The target was triosephosphate isomerase from Pyramidobacter, an enzyme of glycolysis, and the binder was a 123-residue nanobody.

Target sequence: MKRIFLFGNWKMNQSLHAINDFAAESAAFFSERPGLNAETEICVFPPFVLIPEAVKNFTNLGINVGAQNASDHGEGAYTGEVAPSMLKEAGCRYVIVGHSERRHIYGESSELVNKKALNCLASALIPVLCVGETLEQRDAGRTAAVISDQLQKGVKDFPAGAAYIVAYEPVWAIGTGRAASAEDAEKVCRLIKDSVRVPVLYGGSVKPSNAAELFSRPSIDGGLIGGASLKARDFFAILKNFRAAEL

Starting nanobody: QVKLEESGGGSVQAGGSLRLSCAASGHLYGYKVMGWFRQVPGKEREGVARILTNFNDKWYADSVRDRFTISQDNAKNTVYLQMNSLKLEDTAIYYCTLELYEDIDDDEYEEVWGQGTQVTVSS

In silico complex, binder last:
């Protein structure tokens, strides 16, 4: 039975009511399917303001909570920022750093991503480092160079044995009218695995219909799932369909 | 429902310039790819320029690279195509397009086409 990371990035979605519904639906889903979550690390990443309620409702279900961002600073005159130590105290286990939306909408550099990741590690949080090439970079034949650069810069000065995860986002695929195939995803995730010895997640579209094909790949240890993570039924159907096909 | 309002176009002499505009309205969720295709009568539609508005990532057909510029006003959900140094072969119907994706690499998306705008370049 393959160990799977089932991570849900809620982005700017959900509400306090949605957390209660998600918790109830999760409990029902697992009670009907004993042992489904065996060998599985489960985490959801709500917006900051929903984290305390998520931790309260999800901890007893075996669902970890993470943050979608953290400051590159530890405290002080940084109005609007949230420090990793605050996230740790709130009960977070993981923090997404360097997500493509932050890199490309908010201009976050790999150097800034590294600082955020180092601060997360200093607070005993596990960074989920996102990497991925744009369509322009892929068309220029620069996939390997871009991914290697983002990795090298992102993990700079990490202590030996640091606990972190890498998520590959196929940013190139948006606007092409094509989904990245499981073969395309495996190829880049293998490139990442050749550079680092940590779990590697697929951060593209993961759905119940493609989960078995994606999660069966030797270089894909799970998913950083977007829209399909917003409803517990869909999120855990991804796991269910992979486990059914694994037999 | 998502709608596109196109404006601009018309007739111009070779070497001239035109600017097309396309405004999207309605429920605009997720990643938005906007741009233009064009169709010369008797030929297949071809892509001209596209922009992933969320990231400001741009693509151009080779035939228009360096002559056409796509840009956006994100607050108005509007994209613009500045067409400079127009040639006779740029004469076509230009269709604004919008694609809405819920996730990166999603092969299921909502696609909307404008009614088309005639661009005519004369000698």
């Amino acid at each position: 039975m393959k160990r799977i990371f089932l991570f849900g990035n809620w982005k700017m979605n959900q509400s306090l009511h949605a957390i209660n519904d998600f918790a109830a639906e999760s409990a029902a889903f697992f009670s009907e399917r004993p042992g489904l979550n065996a060998e599985t690390e489960i985490c959801v990443f709500p917006p900051f303001v929903l984290i305390p309620e998520a931790v309260k409702n999800f901890t007893n279900l075996g669902i970890n909570v993470g943050a979608q961002n953290a400051s590159d600073h530890g405290e002080g005159a940084y109005t609007g920022e949230v420090a990793p130590s605050m996230l740790k105290e709130a009960g977070c286990r993981y923090v997404i750093v360097g997500h493509s939306e932050r890199r490309h909408i908010y201009g976050e550099s790999s150097e800034l991503v590294n600082k955020k990741a180092l601060n997360c590690l200093a607070s005993a949080l596990i960074p989920v480092l996102c990497v991925g090439e744009t369509l322009e970079q892929r068309d220029a034949g620069r996939t390997a160079a871009v991914i290697s650069d983002q990795l090298q810069k992102g993990v700079k000065d990490f202590p030996a044995g640091a606990a972190y995860i890498v998520a590959y986002e196929p940013v190139w695929a948006i606007g092409t009218g094509r989904a990245a195939s499981a073969e395309d995803a495996e190829k880049v995730c293998r490139l990442i695995k050749d550079s680092v010895r940590v779990p590697v997640l697929y951060g593209g579209s993961v759905k119940p219909s493609n989960a078995a094909e994606l999660f069966s790949r030797p270089s894909i240890d799970g998913g950083l799932i977007g829209g399909a993570s917003l409803k517990a039924r869909d999120f855990f159907a991804i796991l269910k369909n992979f486990r059914a096909a694994e037999l | 429902q998502v709608k596109l309002e196109e404006s601009g176009g018309g007739s111009v002499q070779a070497g001239g310039s035109l600017r097309l505009s396309c405004a999207a309205s309605g429920h605009l969720y997720g990643y938005k790819v906007m741009g233009w295709f064009r169709q010369v009568p008797g030929k297949e539609r071809e892509g001209v320029a596209r922009i992933l508005t969320n990231f400001n990532d741009k693509w151009y057909a080779d035939s228009v690279r360096d002559r056409f510029t796509i840009s956006q006003d994100n607050a108005k959900n509007t994209v613009y195509l500045q067409m400079n140094s127009l040639k006779l072969e740029d004469t076509a119907i230009y269709y604004c397009t919008l694609e809405l994706y819920e996730d990166i690499d999603d092969d299921e998306y909502e696609e909307v086409w404008g009614q088309g705008t005639q661009v005519t370049v004369s000698s």

The site combined a helical patch (S100, E101, H104, I105), a stretch from P170 through I174 to G177, and a loop from G203 to K207, with K11 and L135 also within reach. Numbering runs sequentially along each chain, without an antibody scheme. All structures and binding effects described here were computed, not measured. Replacements were made in the nanobody, and each variant was compared with the parent, the best design up to that point.

## Variant 1: F55->I/Y101->F

F55 in CDR2 lay against target S100, E101, H104, I105 and V171, while Y101 in CDR3 grazed G175, T176 and G177. Put simply, F55->I/Y101->F was predicted to make the binder stick less tightly. I55 reached only H104, and F101 had no stable contact, although binder D57 engaged target L135 and E136. Losing the broad aromatic face was a plausible cause, but the paired replacements could not be separated.

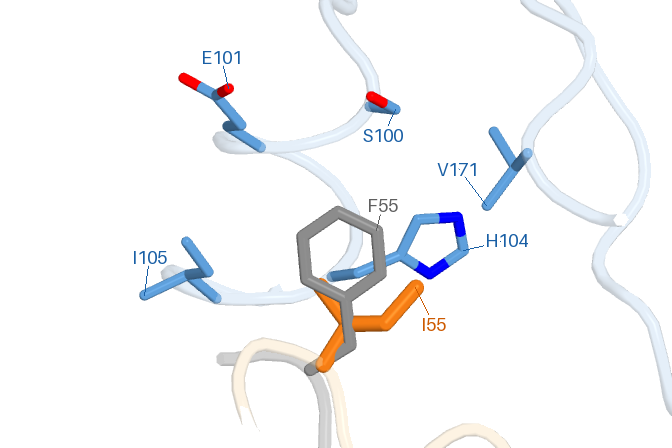
F55->I near target S100, E101, H104, I105 and V171, with the old side chain gray, the new one orange and target residues blue. Each close-up shows one of several predicted models, with close polar atoms joined by dashes; the description keeps to bonds found in a majority of the models.

## Variant 2: E99->Q

E99 in CDR3 had no lasting contact with the target. In the model, E99->Q seemed to help binding, and it was carried forward. Q99 only brushed G175, while binder D57 settled against L135 and hydrogen-bonded to the backbone of L135 and E136. Those D57 contacts had also appeared in the weaker first variant, so they were an incomplete explanation. Removing a charge from the acidic CDR3 may have contributed.

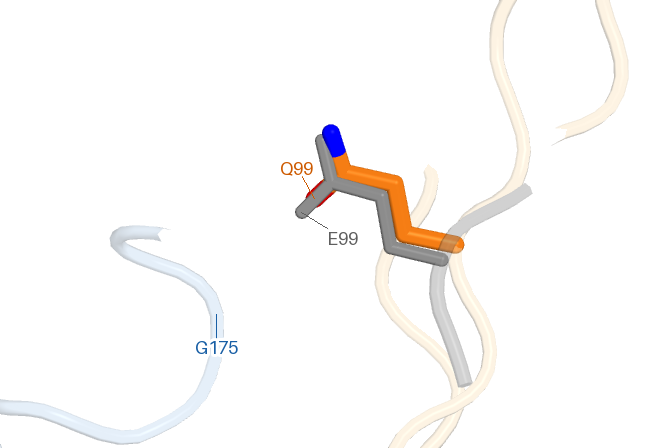
E99->Q beside target G175.

## Variant 3: D103->T

D103 in CDR3 hydrogen-bonded to the backbone of target G227. After D103->T, the predicted affinity was lower. T103 merely skimmed S205 and G227. Binder D105 lost contact with A173 and A180, and binder D107 traded a salt bridge with K207 for packing on R178. The branched threonine may have unsettled the surrounding loop.

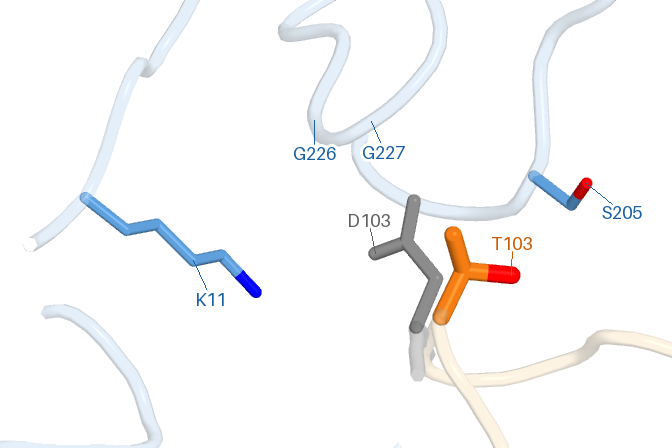
D103->T with target K11, S205, G226 and G227.

## Variant 4: Y31->Q

Y31 in CDR1 hydrogen-bonded to target K11 and E101 and rested on E101 and I174. All told, the Y31->Q variant was predicted to bind about as strongly as the parent, which was kept. Q31 made only glancing contact with E101 and I105. Binder N54 met I105 and binder D105 paired with K11, while CDR3 lost packing on P170 and A173. Either the tyrosine contributed less than its contacts suggested, or these adjustments compensated.

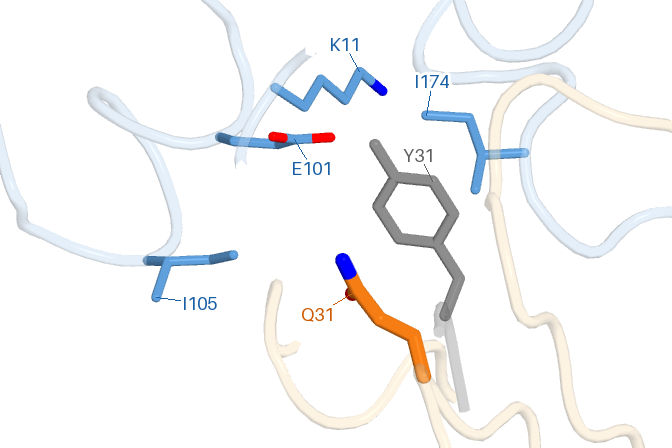
Y31->Q with target K11, E101, I105 and I174.

## Variant 5: F55->I/I104->V

F55 covered the helical patch, V171 and I174. I104 in CDR3 sat against target E169, P170 and I174, with a backbone-to-backbone hydrogen bond to S205. With F55->I/I104->V, the binder underperformed the parent in predicted binding. V104 kept the hydrogen bond and most of the packing, exchanging E169 for G204, whereas I55 again reached only H104. Suspicion fell on position 55, though neither replacement was isolated.

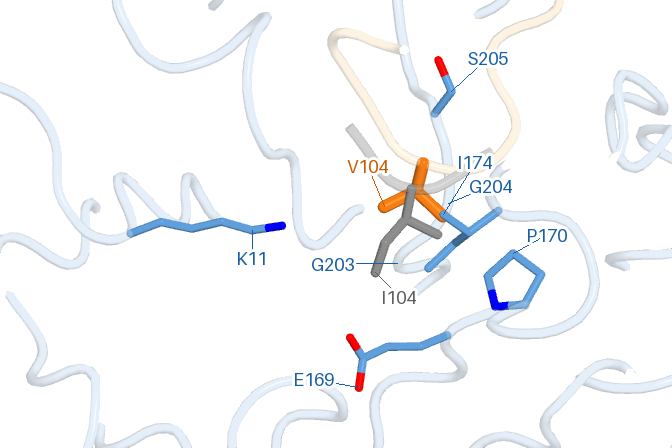
I104->V among target K11, E169, P170, I174, G203, G204 and S205.

## Variant 6: Y31->R

The parent's Y31 bridged target K11 and E101 and leaned on I174. Under Y31->R, the computed affinity went down. R31 formed a salt bridge with E101 but gave up the ring's packing, and CDR3 lost contact with P170 and A173. Glutamine had caused similar losses without penalty, so the added positive charge was the likelier problem, perhaps because it lay near K11 or was costly to strip of water.

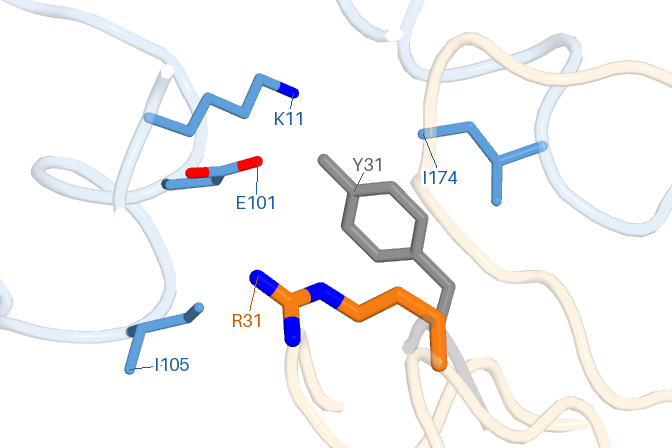
Y31->R with target K11, E101, I105 and I174.

## Variant 7: R50->Y

R50 in CDR2 hydrogen-bonded to the backbone of target G175. Put simply, R50->Y was expected to leave the binder sticking much as before, and it was not adopted. Y50 preserved the bond and added packing on L135 and G175. A large, neutral hydrogen-bond donor could apparently stand in for arginine.

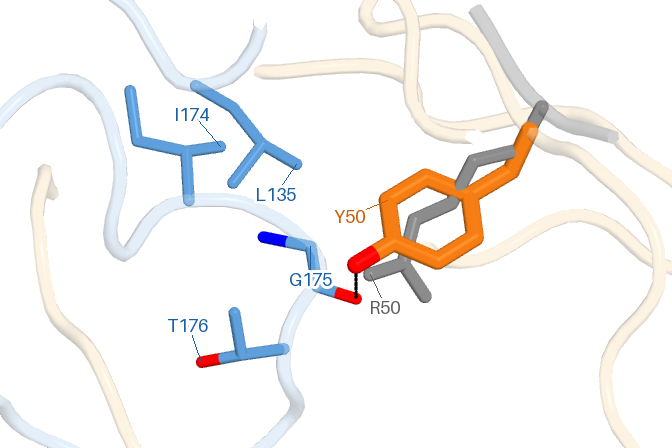
R50->Y near target L135, I174, G175 and T176.

## Variant 8: F55->L

The F55 ring spanned target S100, E101, H104, I105, V171 and I174. In the prediction, F55->L seemed to hurt binding. L55 retained only H104 and I105, and binder D105 lost contact with A180. This single replacement suggested that hydrophobicity was not enough: a flat ring could cover a surface that a smaller, branched side chain left partly bare.

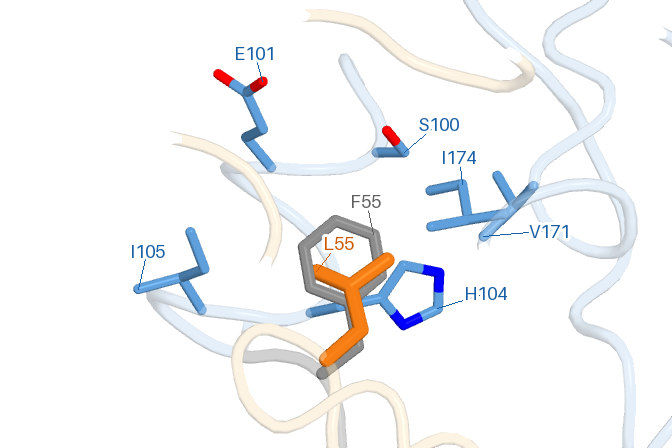
F55->L against target S100, E101, H104, I105, V171 and I174.

## Variant 9: Y31->L

Y31 offered its hydroxyl to target K11 and E101 and its ring to E101 and I174. After Y31->L, the modelled affinity was about the same, and the parent stayed. L31 made no persistent contact. Elsewhere, binder R65 formed a salt bridge with D139, binder D105 bonded to the G226 backbone, and binder D103 shifted from G227 to K11, while CDR3 lost packing on P170. Neither the tyrosine nor the bond to G227 therefore looked indispensable.

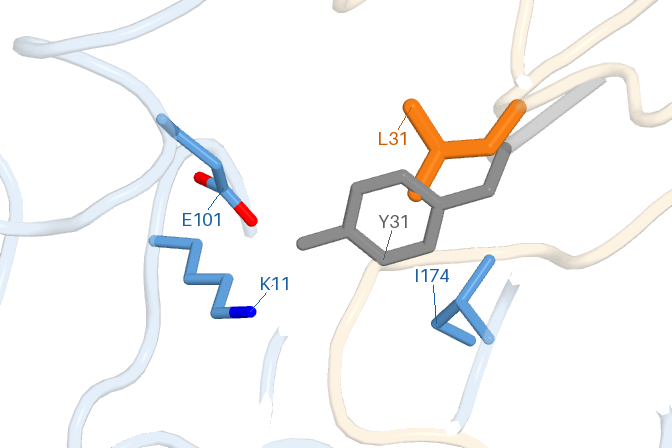
Y31->L with target K11, E101 and I174.

## Variant 10: I104->P

I104 packed against target E169, P170 and I174, and its backbone bonded to that of S205. All told, the I104->P variant was predicted to bind more strongly, and it became the parent. P104 only lightly touched K11, E101 and I174. The backbone of binder D105 now bonded to S205, but D105 left P170 and A173, and binder Y31 lost its bond to K11. These contacts did not explain the gain. Proline restricts backbone rotation and may have held CDR3 in a useful shape.

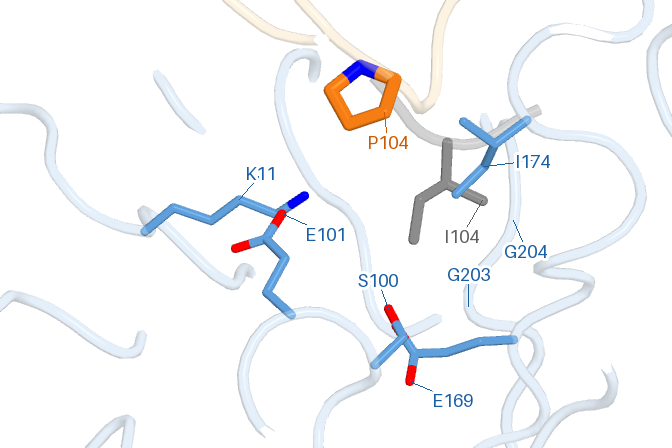
I104->P among target K11, S100, E101, E169, I174, G203 and G204.

## Variant 11: F55->Y

F55 still lay across the helical patch, V171 and I174 of the target. With F55->Y, the binder performed like the parent in predicted binding, so phenylalanine remained. Y55 kept all the packing and added hydrogen bonds to S100 and the E101 backbone. The ring seemed to be what mattered, and the new bonds may only have repaid the hydroxyl's lost bonds to water.

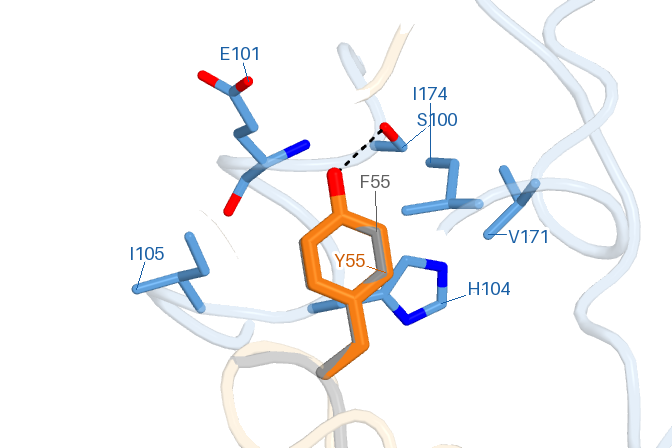
F55->Y against target S100, E101, H104, I105, V171 and I174.

## Variant 12: Y101->F/D105->Y

Binder Y101 rested on target G175. D105, also in CDR3, touched G204, bonded to S205 through its own backbone, and bonded to the G226 backbone. Under Y101->F/D105->Y, the predicted affinity went up, and both replacements were carried forward. F101 lay on G175 and G177, while Y105 packed against P170, A173, I174, G204 and S205. Binder P104 gained a backbone-to-backbone hydrogen bond with G175. An aromatic ring plausibly suited this largely nonpolar surface better than a carboxylate, but this variant alone could not assign the credit.

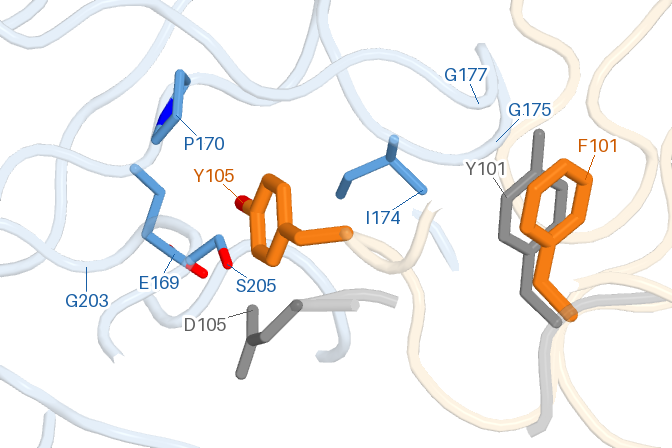
Y101->F/D105->Y with target E169, P170, I174, G175, G177, G203 and S205.

## Variant 13: D57->Q

D57 in CDR2 touched target T134 and L135 and hydrogen-bonded to the backbone of L135 and E136, close to the like charge of E136. Put simply, D57->Q was predicted to make the binder stick less tightly. Q57 kept only the T134 contact, and binder Y105 lost A173. The short carboxylate probably fitted the backbone amides well enough to outweigh any repulsion.

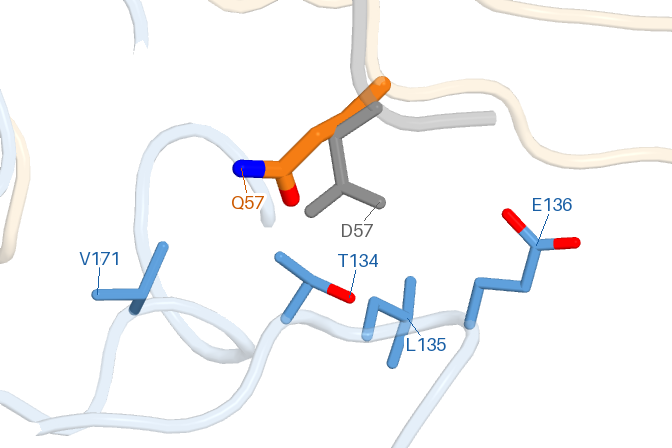
D57->Q near target T134, L135, E136 and V171.

## Variant 14: F101->Y

Binder F101 lay on target G175 and G177. In the model, F101->Y seemed to matter little for binding, and the parent was retained. Y101 packed on G175 and hydrogen-bonded to the backbone of both glycines. Since this reversal undid half of variant 12 at no clear cost, the earlier gain most likely came from D105->Y.

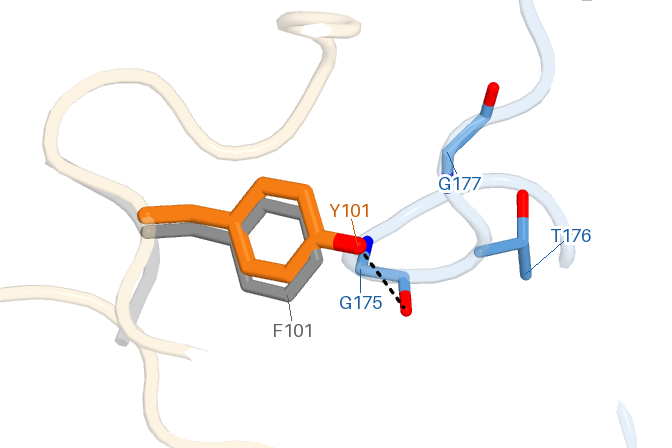
F101->Y beside target G175, T176 and G177.

## Variant 15: Y105->R

Y105 nestled against target P170, A173, I174, G204 and S205. After Y105->R, the predicted affinity was far lower. R105 kept G204 and S205 and bonded to the G203 backbone, but it left the nonpolar residues and brought its positive charge close to K11. Binder P104 lost its bond to G175, while binder D106 gained one to S205. Lost packing and charge repulsion probably acted together.

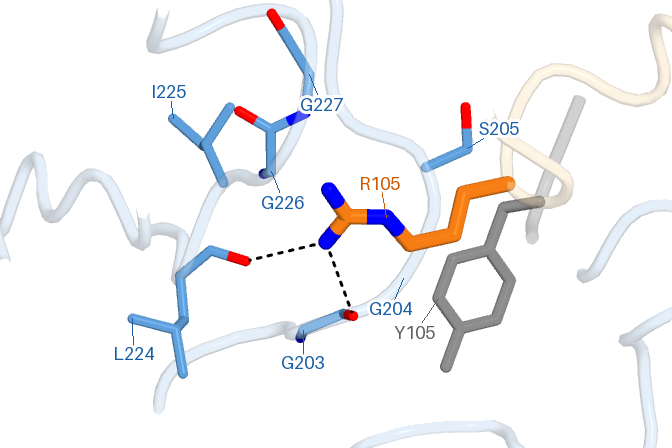
Y105->R with target G203, G204, S205, L224, I225, G226 and G227.

## Variant 16: R50->S/W59->Y

In this parent, R50 only grazed target L135, I174, G175 and T176, and W59 in CDR2 packed on L135. All told, the R50->S/W59->Y variant was predicted to bind far more weakly. Y59 still met L135 and S50 brushed W172 and G175, but the whole binder shifted. Binder Y31 and L52 left I174 and V33 left G175, while V33, L52 and D57 engaged W172. Shrinking both side chains may have removed support for the original orientation, though neither could be blamed individually.

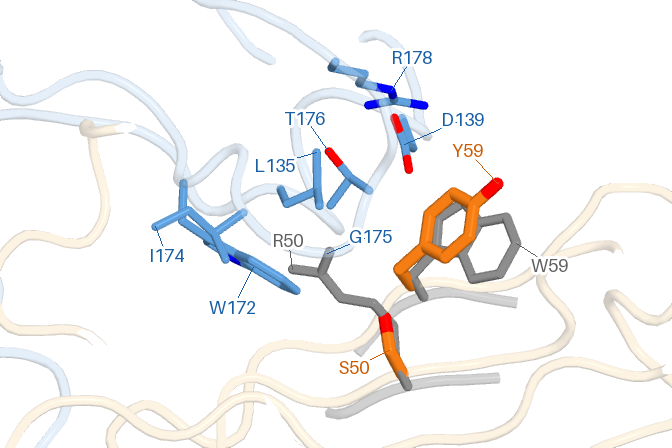
R50->S/W59->Y near target L135, D139, W172, I174, G175, T176 and R178.

## The final design

The best design was variant 12, carrying E99->Q/Y101->F/I104->P/D105->Y. It was predicted to bind far better than the starting nanobody, and its interface was modelled with confidence.

Final sequence: QVKLEESGGGSVQAGGSLRLSCAASGHLYGYKVMGWFRQVPGKEREGVARILTNFNDKWYADSVRDRFTISQDNAKNTVYLQMNSLKLEDTAIYYCTLQLFEDPYDDEYEEVWGQGTQVTVSS

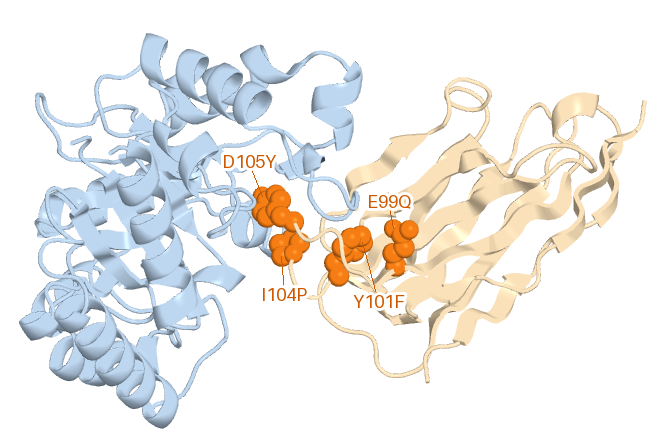
The final complex, with the target pale blue, the binder pale orange and the side chains that differ from the start as orange spheres.

## What the predictions favored

The predictions favored an aromatic ring, phenylalanine or tyrosine, at binder position 55 across the target's helical patch, and tyrosine at 105 against P170, A173 and I174. They favored aspartate at 57 for the backbone of L135 and E136. In CDR3 they preferred glutamine to glutamate at 99, aspartate to threonine at 103, and proline to isoleucine at 104. Binder V33 and L52 on G175 and I174, and the D106 salt bridge to K207, persisted in the final model but were never varied.

Position 31 tolerated tyrosine, glutamine or leucine, position 50 arginine or tyrosine, and position 101 tyrosine or phenylalanine, and added hydrogen bonds did not guarantee a gain. The predictions argued against smaller aliphatic side chains at 55, glutamine at 57, arginine at 31 and especially at 105 near target K11, and shrinking positions 50 and 59 together.